Student: The target is a bacterial antirestriction protein, with this sequence: MNNAIITRQPIAEDHRINHTADIFGVYFPMRVEPLVYAHAGNMAPEYDGGYWEFYALSNGGFYMAPAMDKQFQVCCENGFEGLLSADALGIAVCLYAYSNLSFSGINGFTETCAQQYHWLREFMLGHPEARCVLGAID

The starting minibinder is: DKKKKKKLINAIMMNTAYLIRMKGGLYGKILEPEEEEPMIEIVEEFYEKIKDLSVEELEKIYDKLAKELQ

Structure prediction before any mutation:
């Protein structure tokens, strides 16, 4: 196991249900997915839905991002404004969701979200757009 | 076997959660805790009903859910 290099693999459509169930259980459709989409809409006025790609990280992390080749203008509550690719937008909104849900008070789920935040943040720090993502989630 | 049964239960539980939100007209909306708690309780009670069923019984439930979802 090499934690110094965090790799990403797309999750095949026929594995998505079991992968997200193994991590989050029913809280994925009940809590995580709706919150991710809400953050995307709040941060990126140009976001109007569409298909999202799901990714597994070699450290155990998970995130999802809009499956499109597009830059989004992002306006965050903390005052950040800038451009993020669809991939970077996905990373940012998942970090927001995991942070928010880590205070949900649901045993097991709270700890899972905190762990996912940590793992995704580790991946994000090596991302080409890390500086912009850090600005967005500050 | 146990791996197939686990995957099937996972699929049933996840599709049930999606269906409950869809039928309530609430899919894609952020729910308040007092609205969400009863829905989660229903889903968790359903797990208790199905966790010990045979693969054949679970397959029937899965097929029914698949028809309801599309």
């Amino acid at each position: 196991m090499n934690n110094a290099i965090i790799t990403r693999q797309p999750i095949a459509e026929d594995h998505r249900i079991n992968h997200t169930a193994d991590i989050f259980g029913v809280y994925f459709p009940m809590r995580v997915e709706p919150l991710v989409y809400a953050h995307a809409g709040n941060m990126a006025p140009e976001y109007d839905g569409g298909y999202w790609e799901f990714y597994a990280l070699s450290n155990g992390g998970f995130y999802m991002a809009p499956a499109m080749d597009k830059q989004f203008q992002v306006c965050c509550e903390n005052g950040f404004e800038g451009l993020l690719s669809a991939d970077a937008l996905g990373i940012a909104v998942c970090l927001y969701a995991y942070s928010n849900l880590s205070f949900s008070g649901i045993n097991g789920f709270t700890e899972t979200c905190a762990q996912q935040y940590h793992w995704l943040r580790e991946f994000m720090l090596g991302h080409p757009e890390a500086r912009c993502v850090l600005g967005a989630i500050d | 076997d146990k791996k197939k049964k686990k995957k099937l239960i996972n699929a049933i539980m996840m599709n049930t959660a999606y269906l409950i939100r869809m039928k309530g007209g609430l899919y894609g909306k952020i729910l308040e805790p007092e609205e969400e708690e009863p829905m989660i309780e229903i889903v968790e009670e359903f797990y208790e009903k199905i966790k010990d069923l045979s693969v054949e019984e679970l397959e029937k439930i899965y097929d029914k859910l698949a028809k309801e979802l599309q």

Tutor: Every structure and effect on binding here is a model's prediction, with no assay behind it.

Student: How does the first candidate, binder A11→L with Y18→I, fare?

Tutor: It is computed to be strongly unfavorable, with no reliable binding pose. A11 only grazes target I17, while Y18 rests on target I17 and P29 and hydrogen-bonds to E33. Isoleucine cannot make that bond, but either substitution could be responsible.

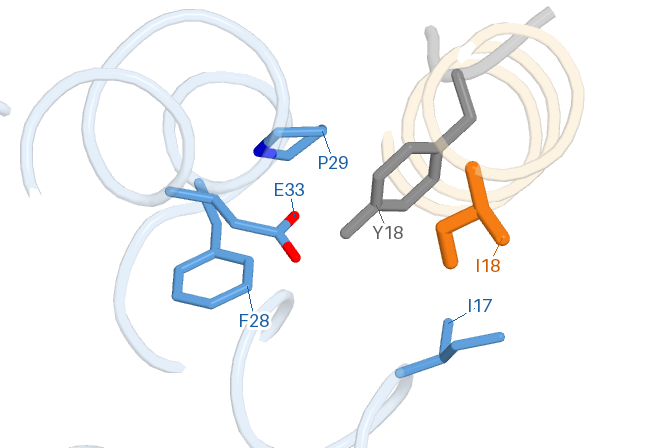
Y18→I beside target I17, P29 and E33, with the old side chain gray, the new one orange and target residues blue. Here and below, any dashes link polar atoms that lie close in one sampled model; some don't hold up in repeat predictions, and the text doesn't count them.

Student: What about E36→A in the second helix?

Tutor: That is computed to be favorable, and it becomes the parent sequence. E36 forms a salt bridge with target R31, whereas alanine merely brushes target M30 and R31. The contacts don't explain the gain.

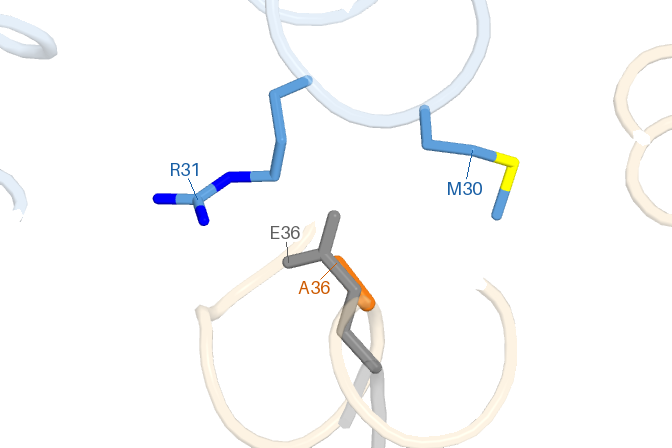
E36→A near target M30 and R31.

Student: And N10→L with M13→W?

Tutor: The pair is computed to be unfavorable. Tryptophan sits more fully against target V26, and leucine keeps contact with target A21. But N10's hydrogen bonds to target N18 and D22 disappear, as does binder K6's salt bridge to D22. This patch probably prefers polar partners.

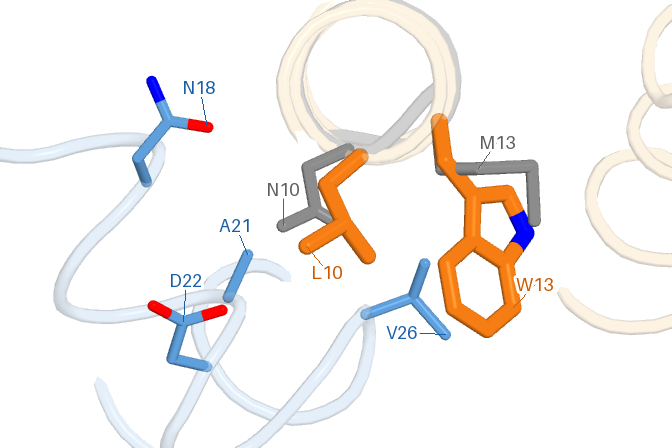
N10→L and M13→W with target N18, A21, D22 and V26.

Student: What do A17→I and I30→Y do?

Tutor: Together they are computed to be unfavorable. Isoleucine meets target V26, P29 and M30, just as alanine does, while the loop's position 30 trades target A38 for P34 and L35. Binder M14 loses target V26, perhaps through crowding.

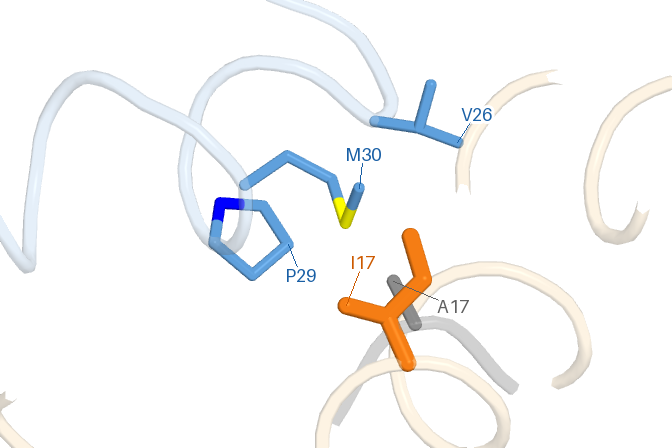
A17→I against target V26, P29 and M30.

Student: How about R21→W?

Tutor: It is computed to be very unfavorable, leaving no trustworthy pose. R21 lies against target P29 and M30, hydrogen-bonds to P29's backbone and pairs with E33. Tryptophan gives up the charge, and its rigid rings may not fit.

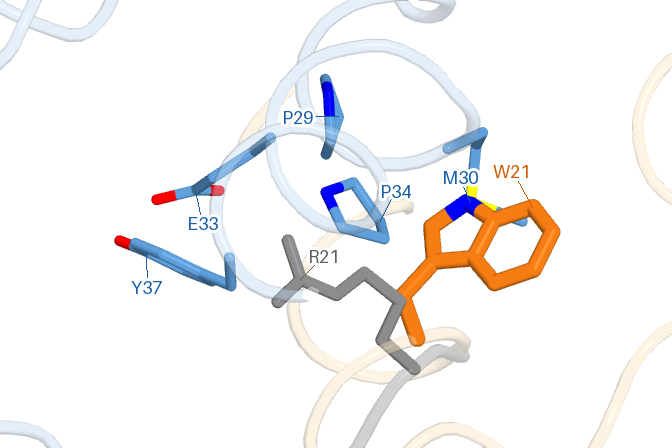
R21→W laid onto the parent's pose, near target P29, M30 and E33.

Student: What comes of K6→R with I30→V?

Tutor: This candidate is computed to be favorable and is the new parent sequence. Arginine preserves the salt bridge to target D22, while valine shifts from target A38 to the nonpolar P34 and L35. Tyrosine reaches those too, so that shift alone may not explain it.

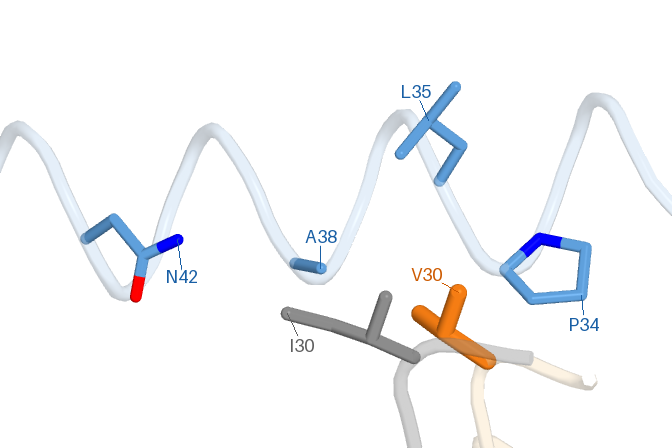
I30→V among target P34, L35 and A38.

Student: And M14→T, Y18→F and I20→V?

Tutor: They are computed to be highly unfavorable, and no dependable pose emerges. M14 nestles among target I17, T20, A21, V26, F28 and P29, a pocket threonine may be too short to fill. Phenylalanine lacks the hydroxyl that bonds to target E33. I20 has no lasting target contact.

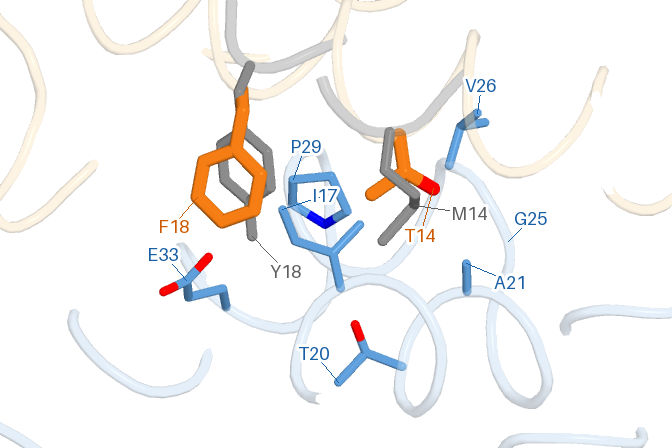
M14→T and Y18→F with target I17, A21, V26, P29 and E33.

Student: What happens with K7→E, G28→Y, E35→V and M39→F?

Tutor: The set is computed to be favorable and is carried forward. Position 7 stays against target N18 but loses a backbone hydrogen bond, F39 only skims target M30, and positions 28 and 35 make no persistent contact. The loop may seat better, since binder V30 gains target M30 and binder L31 gains P34 and L35, although binder R21 and I40 lose some packing.

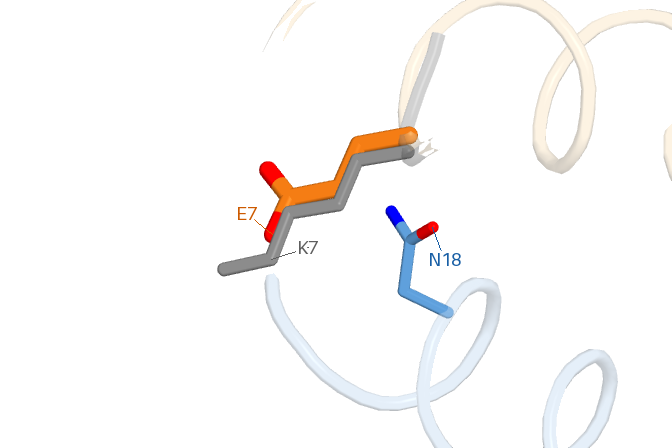
K7→E beside target N18.

Student: What about A17→Y?

Tutor: Alone, it is computed to be strongly unfavorable, without a credible pose. Alanine fits against target V26, P29 and M30, where there is probably no room for a ring.

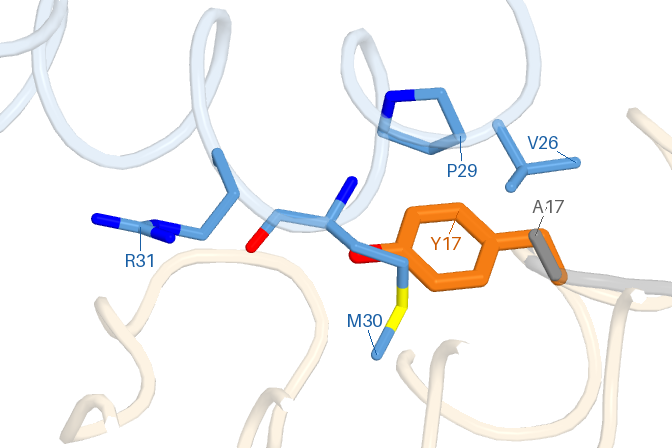
A17→Y laid onto the parent's pose, by target V26, P29 and M30.

Student: How do R21→L, M22→K and E37→D fare?

Tutor: They are computed to be favorable, giving a new parent sequence. Leucine exchanges arginine's bonds to target E33 and the P29 backbone for nonpolar packing on P29 and M30. D37 forms a salt bridge with target R31, which E37 only grazes, and position 22 stays off the target. Either new interaction could help.

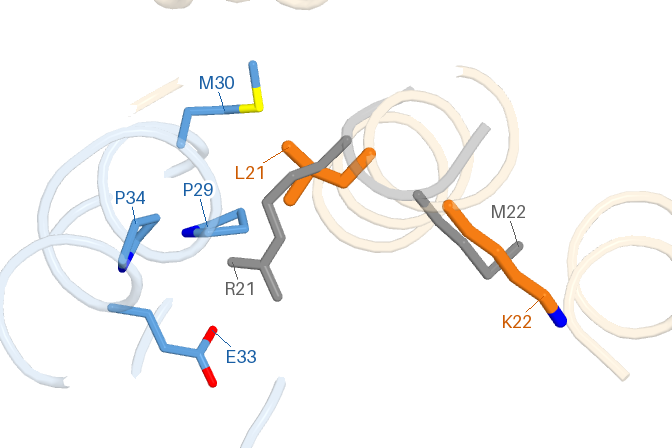
R21→L and M22→K, with target P29, M30, E33 and P34.

Student: And I9→L, Y27→M and E32→P?

Tutor: These are computed to be favorable, and the parent sequence takes all three. None of the new residues steadily touches the target, and binder Y27 only brushes target P34 beforehand. Binder Y28 now lies against target E33 and Y37, while binder L31 lets go of P34 and L35. Proline's rigidity may reshape the loop.

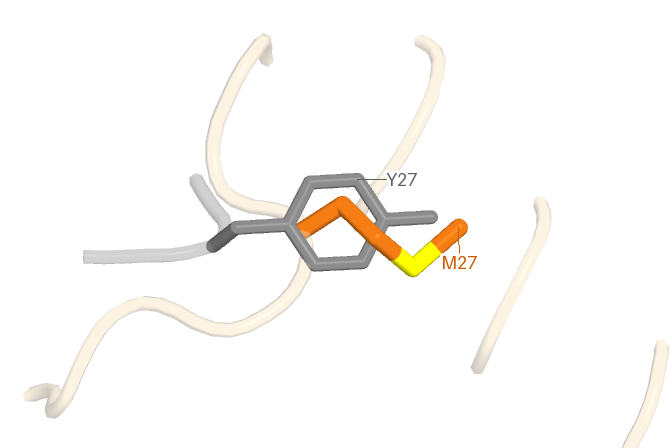
Y27→M, with no target residue close enough to draw.

Student: What do M14→Q, K29→V and F39→M change?

Tutor: The combination is computed to be about neutral, so the parent sequence stays. Glutamine packs less widely than methionine but hydrogen-bonds to the backbone of target G25 and V26, which may compensate. Position 29 still skims target P34, and 39 still meets target M30.

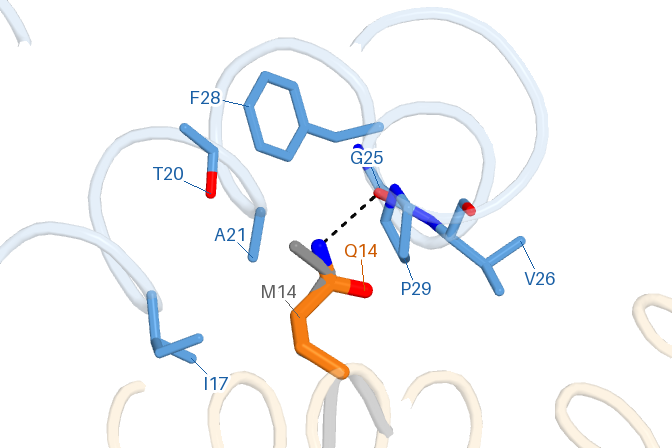
M14→Q among target I17, A21, G25 and V26.

Student: What about M14→W, Y28→G and F39→D?

Tutor: That candidate is computed to be very unfavorable, with no reliable pose. Tryptophan may overfill M14's pocket, glycine removes the ring lying on target E33 and Y37, and aspartate brings charge to a position facing nonpolar target M30. Their shares cannot be separated.

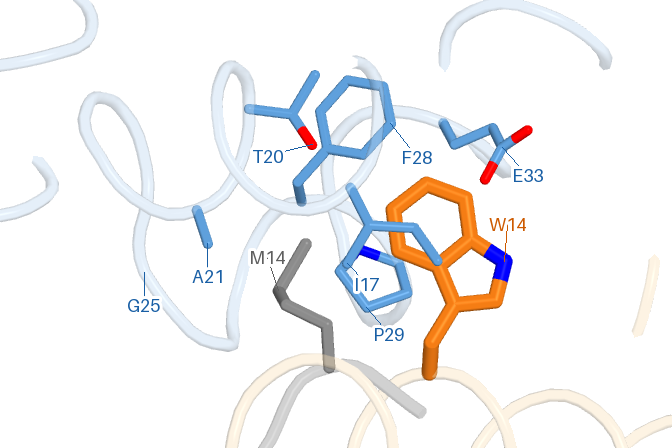
M14→W among target I17, A21, F28 and P29.

Student: And E7→D, M14→N and L21→V?

Tutor: These are computed to be unfavorable. D7 leaves target N18 and approaches the like-charged D22. N14 bonds to the same target backbone as glutamine but loses target I17, and V21 keeps target M30 without P29. Repulsion and shorter reach may both matter.

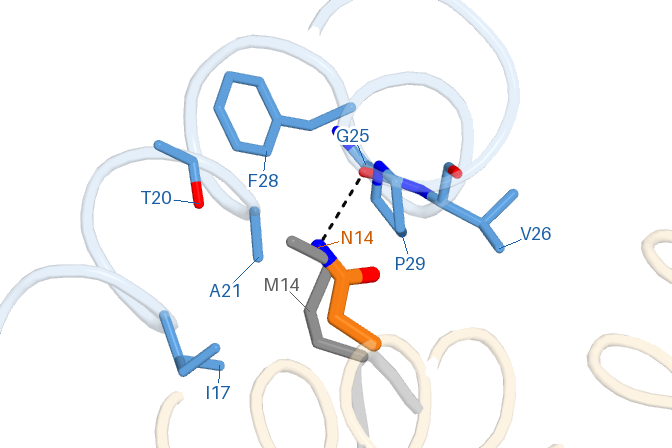
M14→N with target A21, G25, V26 and P29.

Student: How does N10→Y with Y18→N and K29→W turn out?

Tutor: It is computed to be highly unfavorable, and no convincing pose remains. A bulky ring replaces the amide bonded to target N18 and D22, while asparagine at 18 is probably too short to cover target I17 and P29 and reach E33. K29 hardly touches the target.

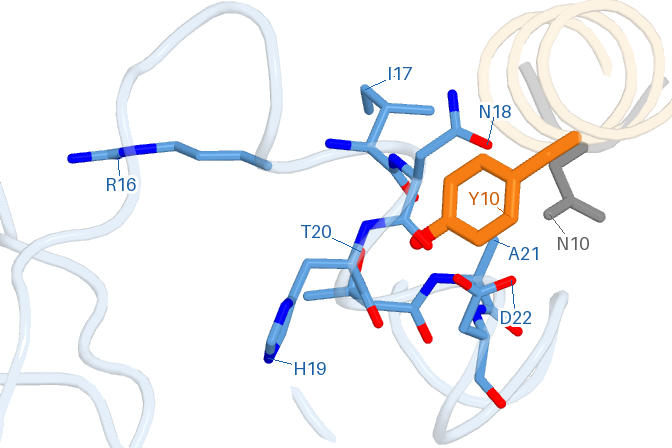
N10→Y laid onto the parent's pose, near target N18, A21 and D22.

Student: What about A36→K and V43→A?

Tutor: The pair is computed to be strongly unfavorable. Lysine grazes target R31, bringing positive charges together, and alanine loses valine's hold on target V26. Either could account for it.

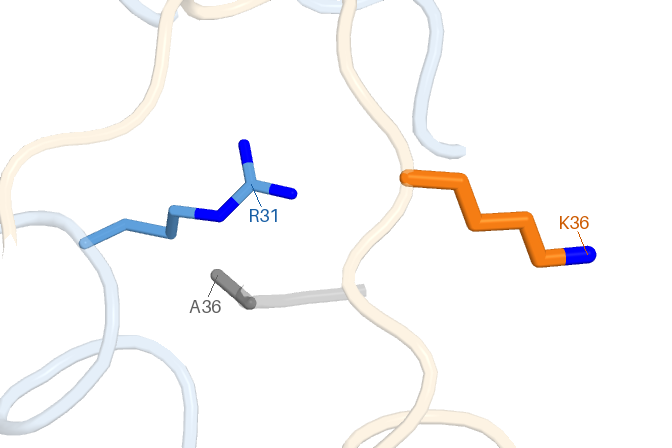
A36→K near target R31, with the old binder laid onto the new pose.

Student: And R6→I, L21→F, K29→R and V30→A?

Tutor: They are computed to be very unfavorable, with no trustworthy pose. R6 and K29 have only glancing contacts in the parent sequence. Likelier causes are phenylalanine crowding target P29 and M30, and alanine falling short of target P34 and L35.

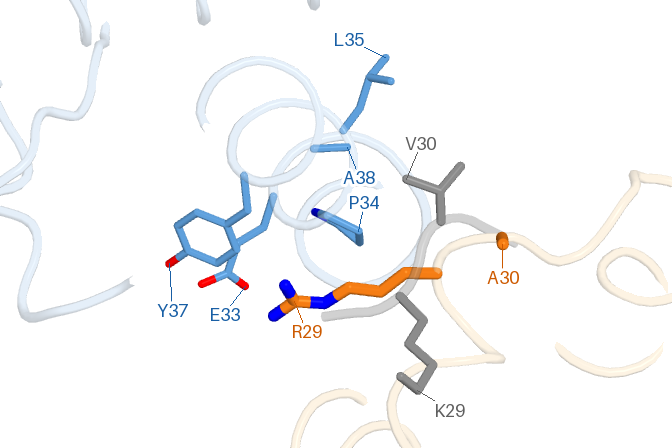
V30→A and K29→R laid onto the parent's pose, near target P34 and L35.

Student: Which design is best overall?

Tutor: The parent sequence reached with I9→L, Y27→M and E32→P. It is computed to be far more favorable than the start, with a confidently predicted interface: DKKKKRELLNAIMMNTAYLILKKGGLMYKVLPPEVADPFIEIVEEFYEKIKDLSVEELEKIYDKLAKELQ

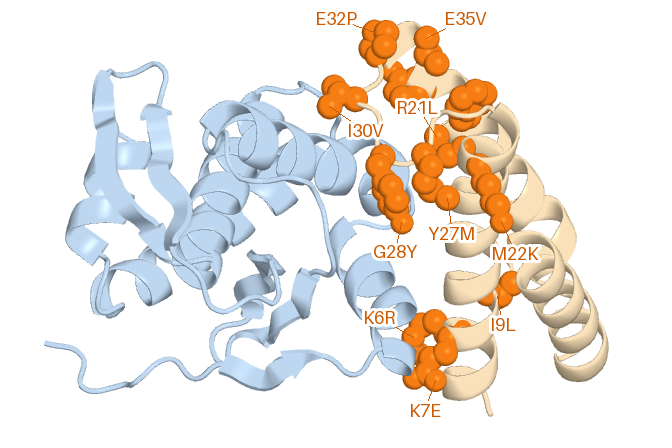
The final complex, target pale blue and binder pale orange, with side chains that differ from the start as orange spheres.

Student: So what does this target want?

Tutor: The predictions favor close-fitting nonpolar side chains over target V26, P29 and M30. The binder's first helix supplies a long, flexible M14, for which glutamine may serve, a small A17 and a medium-sized L21. The second adds F39, I40 and V43, while the loop sets V30 on target P34 and L35, and Y28 on target E33 and Y37.

Polar partners frame that core: binder N10 for target N18 and D22, binder Y18 for target E33, and binder D37 for target R31. Alanine is preferred to glutamate at 36.

The clearest things to avoid are large rings at binder positions 17 and 21. More tentatively, because those substitutions come in groups, the predictions disfavor replacing N10 or Y18, making 14 short or very bulky, trimming V30 or V43, and placing like charges beside target D22 or R31.